The target is a DUF126 domain-containing protein from Pseudomonadota.

Target sequence: MQSPTLSLTGGRGMGAPVRGPALVSGQGFGFRYDLDSTTGVISNRDHDLYGEELAGRVLVFTKPKGGMAASWALASLRDRGIAPLAIVFREASPIFAQGALFSGLPIMHMLEGDPCALIRTGDDVALYPTEGRIDIFR

Starting nanobody binder, numbered sequentially along the chain: QVQLVESGGGLVQSGDSLRLSCTASGRSVSAMLMGWYRQAPGKRRELVADIFKSGNTKYADSVKGRFTISRDNTKDTVYLQMNSLKPEDTAVYYCNAEDEELEEEYWGKGTQVTVSS

Folding the sequences together gives this model.
Amino acid sequence: MQSPTLSLTGGRGMGAPVRGPALVSGQGFGFRYDLDSTTGVISNRDHDLYGEELAGRVLVFTKPKGGMAASWALASLRDRGIAPLAIVFREASPIFAQGALFSGLPIMHMLEGDPCALIRTGDDVALYPTEGRIDIFR
Amino acid sequence: QVQLVESGGGLVQSGDSLRLSCTASGRSVSAMLMGWYRQAPGKRRELVADIFKSGNTKYADSVKGRFTISRDNTKDTVYLQMNSLKPEDTAVYYCNAEDEELEEEYWGKGTQVTVSS
Repeated sequence: MQSPTLSLTGGRGMGAPVRGPALVSGQGFGFRYDLDSTTGVISNRDHDLYGEELAGRVLVFTKPKGGMAASWALASLRDRGIAPLAIVFREASPIFAQGALFSGLPIMHMLEGDPCALIRTGDDVALYPTEGRIDIFR
Repeated sequence: QVQLVESGGGLVQSGDSLRLSCTASGRSVSAMLMGWYRQAPGKRRELVADIFKSGNTKYADSVKGRFTISRDNTKDTVYLQMNSLKPEDTAVYYCNAEDEELEEEYWGKGTQVTVSS
């Protein structure tokens, strides 16, 4: 049995367990504000992840930006085969949470530790949204 | 509290132009991310154009070069100039506003645009 290097607990979330490489920011994220939804690439030049691809990654951001439009952006990314695996937010937003639920994307937030500080880009992370747990393997 | 009212839709022929207007009340258009979405029958609502608080704009690939989003802060109005219209542009067009400070999102009722061959 492989033991994680670190676990974050006490979170809340929805969606199926997923595992993959992390992409971590010290900033917030919004599908309309920061992303080119055709390419799946962060297009906001002022974002610390400018130029990064979201596809196949577990995203970690401080807070969501925007609302219901996120569900349509995610559906578009899925249709193109470039959707992320999941999103983890340090903070929650009611209007984004509703949009993410409709999209079916695994989401987690309100972990007891700060995921933006404790997870590093490239970490192998396993998310258990309904258990409120993230396991980190380094 | 914020209300968005669209106008300017109608029936036009392929190649024609239309200008849609969206007038906001309750908060300045310069204080929000404003945008236009459209939904054709049987399809998902999709982004057409955004205008950010900074004045920067974004467009869907299908409308680049044909559509222009702009705003007039003195009239609290955002416009969508639609040139070289095609039958595939037929849809209900919705105005959207996101107020990041208040964490609120607003939608208009939509205006129908129909482009005949």

All structures and changes in binding here are computed predictions, not measurements.

## Mutant 1

How would you describe the impact of p.Leu33Phe and p.Phe52Tyr on binding?

Prediction: Negative, most likely. In the baseline, the binder's Leu33 (CDR1) rests against target loop residues Arg32 and Tyr33, and its Phe52 (CDR2) against Arg32. Both replacements are larger and may crowd this patch, but the mutant has no reliable placement on the target to confirm it.

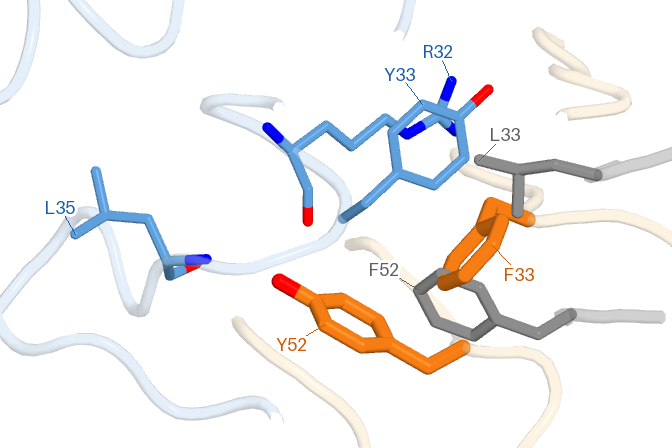
Binder edits p.Leu33Phe and p.Phe52Tyr near target Arg32, Tyr33 and Leu35, with old side chains gray, new ones orange and target residues blue. Here and below, any dashes link polar atoms that lie close in one sampled model; some don't hold up in repeat predictions, and the text doesn't count them.

## Mutant 2

True or false: p.Glu104Asp with p.Glu105Leu, both in CDR3, weakens binding.

Prediction: True, it becomes weaker. The binder's Glu104 only grazes target Ile95, but Glu105 lies against target Gly67 and Met68 and hydrogen-bonds to the Met68 backbone. A leucine side chain cannot make that bond, a plausible cost, though the mutant's position is uncertain.

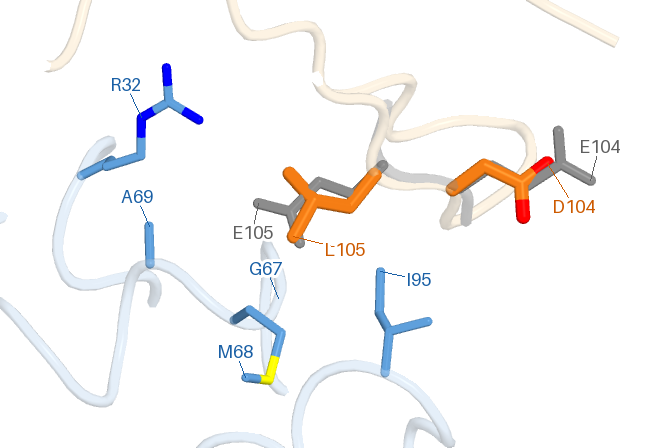
p.Glu104Asp and p.Glu105Leu, overlaid on the baseline pose, near target Gly67, Met68 and Ile95.

## Mutant 3

Is binding preserved with p.Leu33Arg and p.Asp50Ala?

Prediction: No, it is greatly reduced, and no dependable complex emerges. The binder's Asp50 (CDR2) forms a salt bridge with target Arg32, which Leu33 also touches. Removing a negative charge and adding a positive one beside that arginine probably makes its surroundings inhospitable.

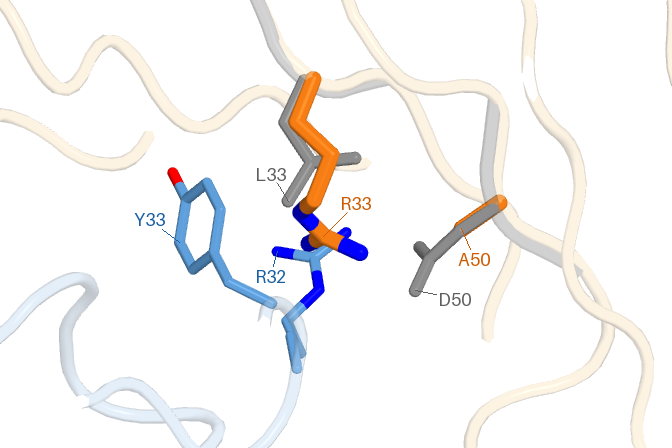
p.Leu33Arg and p.Asp50Ala, overlaid on the baseline pose, near target Arg32 and Tyr33.

## Mutant 4

Is the mutant with CDR3 edits p.Asn96Arg and p.Glu100Tyr a poorer binder than the baseline?

Prediction: Yes, a far poorer one. The binder's Asn96 hydrogen-bonds to target Arg32, while Glu100 brushes target Tyr33 and Lys65. The edits put a positive charge near the arginine and remove a negative one near the lysine. Either could hurt, and the new contacts cannot be modelled with confidence.

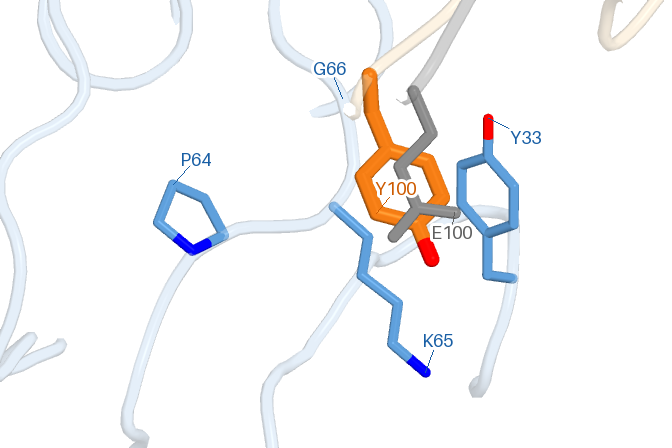
p.Glu100Tyr near target Tyr33, Lys65 and Gly66.

## Mutant 5

Would p.Ala31Ser and p.Phe52Leu give a stronger or weaker binder?

Prediction: Neither; comparable to before. Binder position 31 (CDR1) makes no lasting contact as either residue. Leu52 only skims target Arg32 and Tyr33, whereas phenylalanine sat firmly against Arg32, but the binder's Glu100 now settles against Tyr33, perhaps compensating. The starting design remains the baseline.

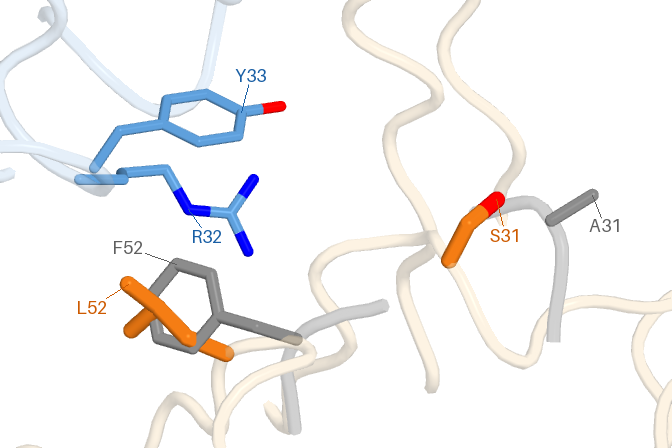
p.Ala31Ser and p.Phe52Leu, shown with target Arg32 and Tyr33.

## Mutant 6

What is the impact of p.Glu98Tyr and p.Glu105Met on binding?

Prediction: Strongly negative, most likely. The binder's Glu98 (CDR3) forms a salt bridge with target Arg32 and hydrogen-bonds to Tyr33 and the Gly67 backbone, while Glu105 bonds to the target's Met68 backbone. Losing both carboxylates probably dismantles this polar network, and the mutant finds no convincing fit.

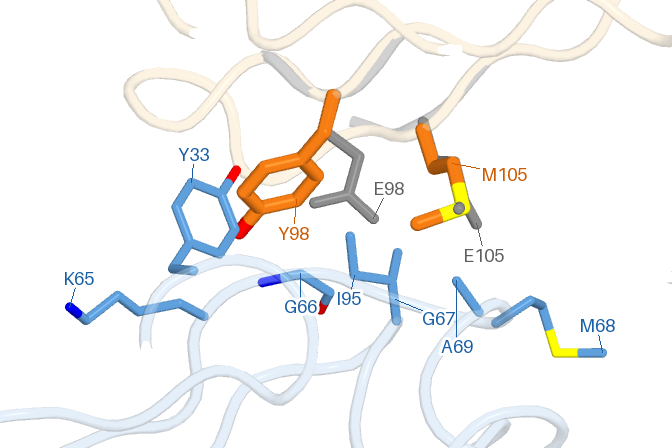
p.Glu98Tyr and p.Glu105Met, overlaid on the baseline pose, near target Tyr33, Gly67 and Met68.

## Mutant 7

True or false: p.Phe52Leu with p.Thr57Pro makes a weaker binder.

Prediction: True, and its placement becomes uncertain. Leu52 was tolerated in mutant 5, and the binder's Thr57 (CDR2) has no persistent target contact. Proline restricts the backbone, which might matter in this pairing, but the contacts do not explain the loss.

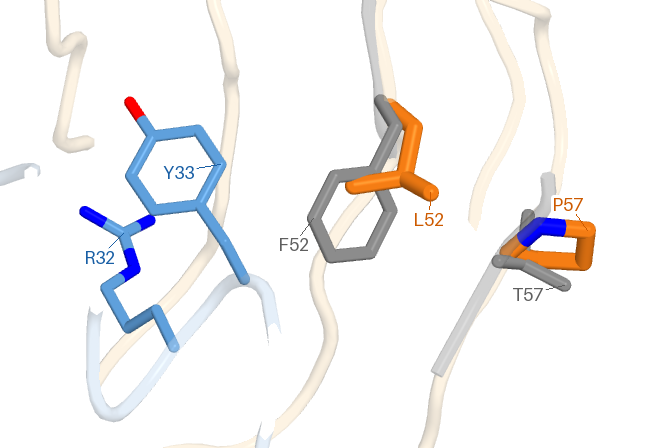
p.Phe52Leu and p.Thr57Pro, overlaid on the baseline pose, with target Arg32 and Tyr33.

## Mutant 8

Does binding hold up with p.Leu33Gly and p.Asn96Leu?

Prediction: No, it is reduced. Glycine removes the binder side chain that nestles against target Arg32 and Tyr33, and leucine cannot reproduce Asn96's hydrogen bond to Arg32. Either loss could loosen the hold on this loop, though no trustworthy structure shows the result.

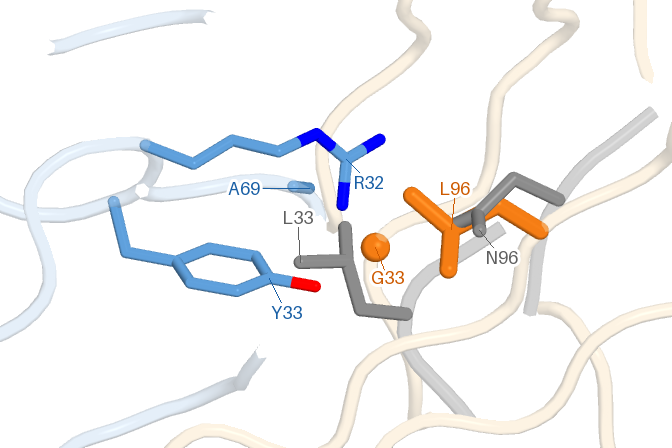
p.Leu33Gly and p.Asn96Leu near target Arg32, Tyr33 and Ala69.

## Mutant 9

Is the mutant with p.Thr57Pro and p.Asp99Asn a poorer binder than the baseline?

Prediction: No, it is a better binder. Binder position 57 still has no regular target contact. In CDR3, Asn99 lightly touches target Tyr33, where aspartate made no stable contact, and Glu100 now leans against that tyrosine. The loop may sit better with less charge, but neither edit can be credited alone. Both enter the baseline.

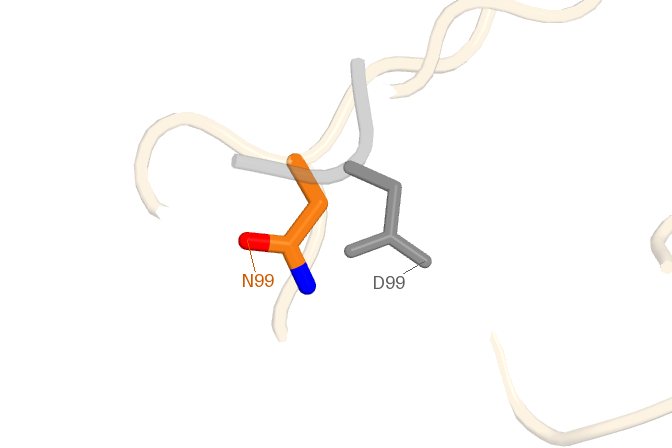
p.Asp99Asn, with no target residue close enough to be drawn.

## Mutant 10

Would you call the result of p.Phe52Leu and p.Leu102Phe stronger or weaker?

Prediction: Weaker. Binder position 52 only grazes target Arg32 before and after, and position 102 (CDR3) finds no steady partner either way. Elsewhere, the binder's Glu105 loses its hydrogen bonds to the backbone of target Met68 and Ala69, so the cost may be indirect.

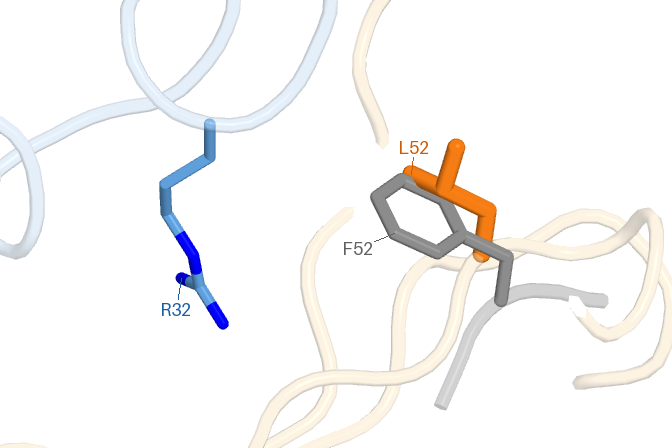
p.Phe52Leu beside target Arg32.

## Mutant 11

How would you describe the effect of p.Lys58Met and p.Leu102Phe on binding?

Prediction: Negative, most likely. The binder's Lys58 (CDR2) hydrogen-bonds to the backbone of target Leu35, which a methionine side chain cannot do, and Leu102 has no settled contact. The bond may be lost with nothing gained in this combination, but the mutant's placement is too doubtful to tell.

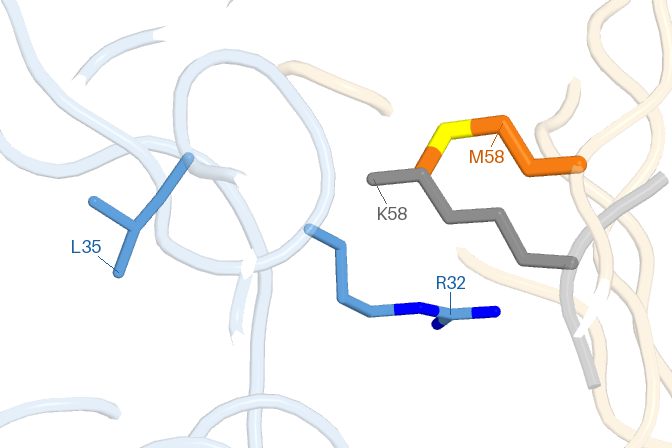
p.Lys58Met near target Arg32 and Leu35.

## Mutant 12

True or false: p.Phe52Leu together with p.Lys58Met weakens binding.

Prediction: False, it becomes far stronger. The binder shifts on the target. Its Leu52 fits against target Arg32 and Tyr33, where phenylalanine only skimmed Arg32, and its Met58 lies against Arg32 in place of lysine's bond to Leu35.

The binder's Tyr37 and Asn96 give up their hydrogen bonds to Arg32, and Tyr37 leaves it for target Met68. Binder Leu33 reaches target Ala69, and Asp50 draws snugly against Arg32. Flexible nonpolar side chains can cradle an arginine's stem and flat face while aspartate balances its charge. Neither edit brought a gain with its earlier partners, so they may depend on each other. Both join the baseline.

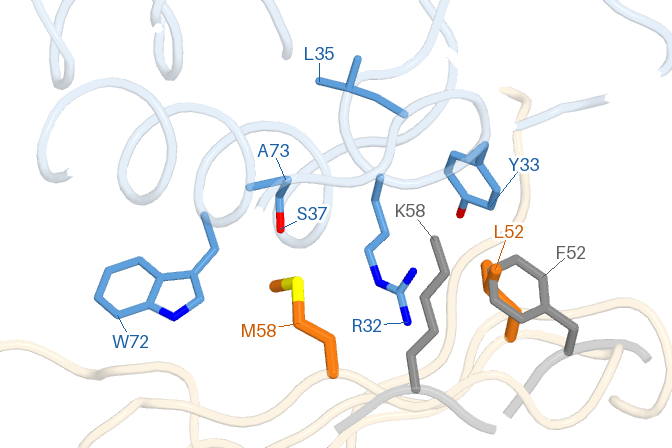
p.Phe52Leu and p.Lys58Met near target Arg32, Tyr33, Leu35 and Ala73.

## Mutant 13

Is binding preserved with p.Leu52Arg and p.Glu101Asp?

Prediction: No, it is sharply reduced, with no credible placement. Arginine replaces the binder's nonpolar contact with target Arg32 and Tyr33 and may repel Arg32. Shortening Glu101 (CDR3) could also strain its salt bridge with target Lys63.

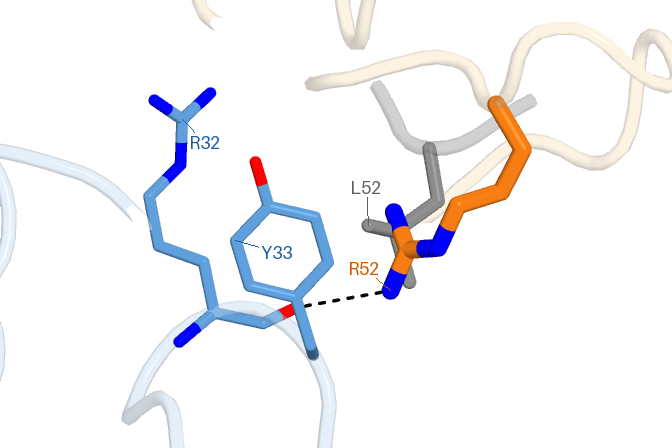
p.Leu52Arg near target Arg32 and Tyr33.

## Mutant 14

Is the mutant with p.Leu52Val and p.Asn56Asp a poorer binder than the baseline?

Prediction: Yes, much poorer. The binder's shorter Val52 hardly reaches target Arg32 and loses Tyr33. Position 56 (CDR2) keeps its backbone hydrogen bond to Arg32 as aspartate. Lost packing at 52 is the visible explanation, though the new charge may contribute.

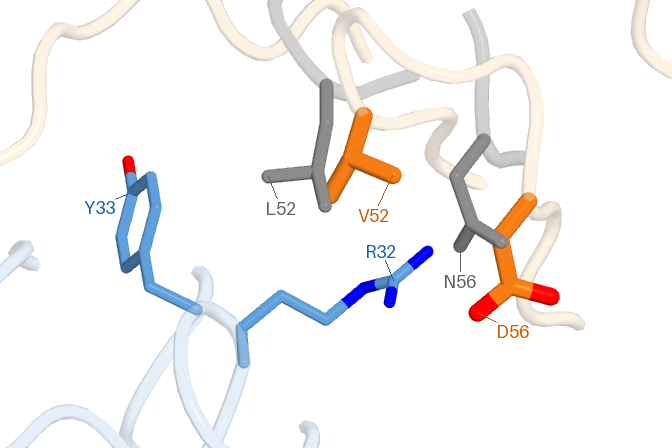
p.Leu52Val and p.Asn56Asp near target Arg32 and Tyr33.

## Mutant 15

Would p.Ser54Asp and p.Leu102Phe make a stronger or weaker binder?

Prediction: Stronger. Binder position 54 (CDR2) has no consistent contact before or after. Phe102, unlike leucine, lies against target Gly66, Gly67 and Gln98, while the binder's Glu98 stops touching Gly66. Glycines leave backbone exposed for a flat ring to cover. Phe102 came with losses in mutants 10 and 11, so this fit may require the shifted pose, and a role for Asp54 cannot be excluded. Both edits are carried forward.

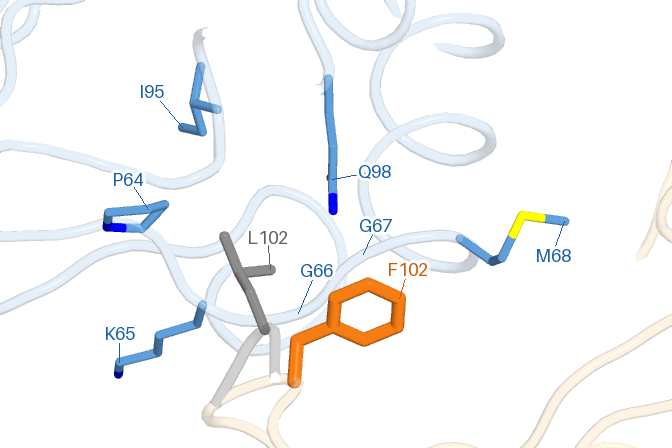
p.Leu102Phe near target Gly66, Gly67 and Gln98.

## Mutant 16

What impact do p.Ile51Tyr and p.Pro57Lys have on binding?

Prediction: A large negative one, most likely. The binder's Ile51 and Pro57 only brush target Arg32, so their contacts explain little. A bulky tyrosine or the loss of proline might reshape CDR2, and lysine adds positive charge near Arg32. No reliable complex distinguishes these possibilities.

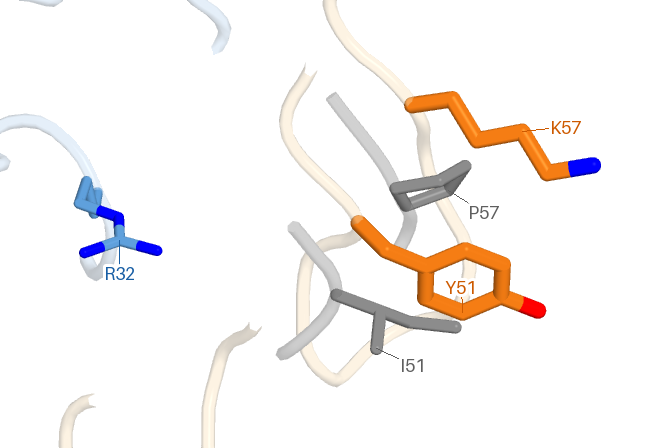
p.Ile51Tyr and p.Pro57Lys near target Arg32.

## Mutant 17

True or false: p.Leu33Met with p.Leu52Asp makes a weaker binder.

Prediction: True, far weaker. The binder's Met33 keeps leucine's contacts with target Tyr33 and Ala69 and adds Arg32. Asp52, however, only grazes Arg32 and loses Tyr33. Binder Tyr37 also parts from target Trp72, and Glu98 loses its bond to the target's Ala69 backbone. Despite complementing arginine's charge, aspartate seems a poor substitute for nonpolar packing here.

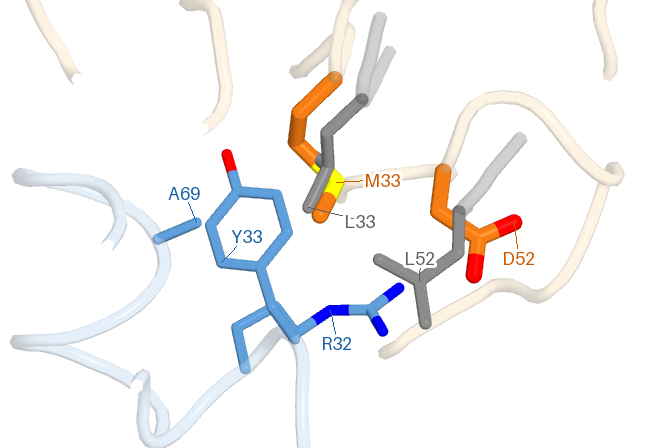
p.Leu33Met and p.Leu52Asp near target Arg32, Tyr33 and Ala69.

## The resulting design

The best design is mutant 15, carrying p.Phe52Leu, p.Ser54Asp, p.Thr57Pro, p.Lys58Met, p.Asp99Asn and p.Leu102Phe. It has a confidently modelled interface and is predicted to bind far better than the starting design.

Final sequence: QVQLVESGGGLVQSGDSLRLSCTASGRSVSAMLMGWYRQAPGKRRELVADILKDGNPMYADSVKGRFTISRDNTKDTVYLQMNSLKPEDTAVYYCNAENEEFEEEYWGKGTQVTVSS

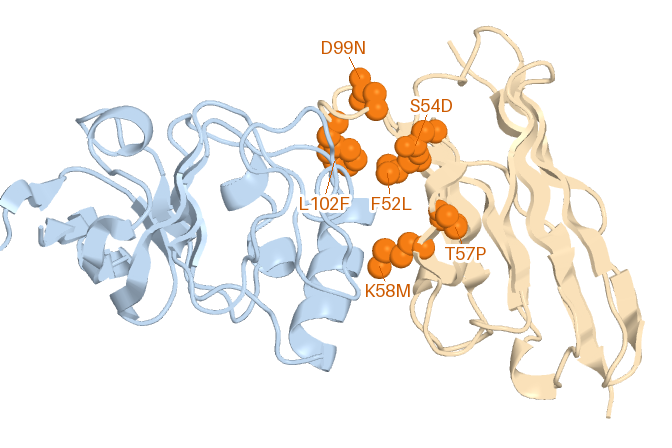
The whole final complex, with the target pale blue, the binder pale orange and side chains that differ from the start as orange spheres.

## What this target wants

The predictions favor surrounding target Arg32 and Tyr33 with both nonpolar and polar partners. The binder's Leu33, Leu52 and Met58 supply packing, with the last two paying off as a pair. Asp50 provides a salt bridge to Arg32, and Asn56 hydrogen-bonds to it.

Along target Lys65 to Ala69, they favor acidic side chains and an aromatic ring. Binder Glu98 hydrogen-bonds to Tyr33 and the backbone of Gly67, Met68 and Ala69, Glu100 pairs with Lys65, and Phe102 covers the glycines and Gln98.

The target's helical surface is met largely by the binder's framework. Tyr37 and Trp107 cover target Met68, and Tyr37, Glu46 and Leu47 contact Trp72. Asp61 pairs with target Arg80, although the binder's like-charged Lys64 is close by. These framework positions were never edited.

The predictions disfavor new positive charge near target Arg32, a short or charged side chain at binder position 52, and removing the carboxylates at 50 and 98. Every edit came paired with another, so these preferences remain inferences, and an edit that disappoints in one combination may help in another.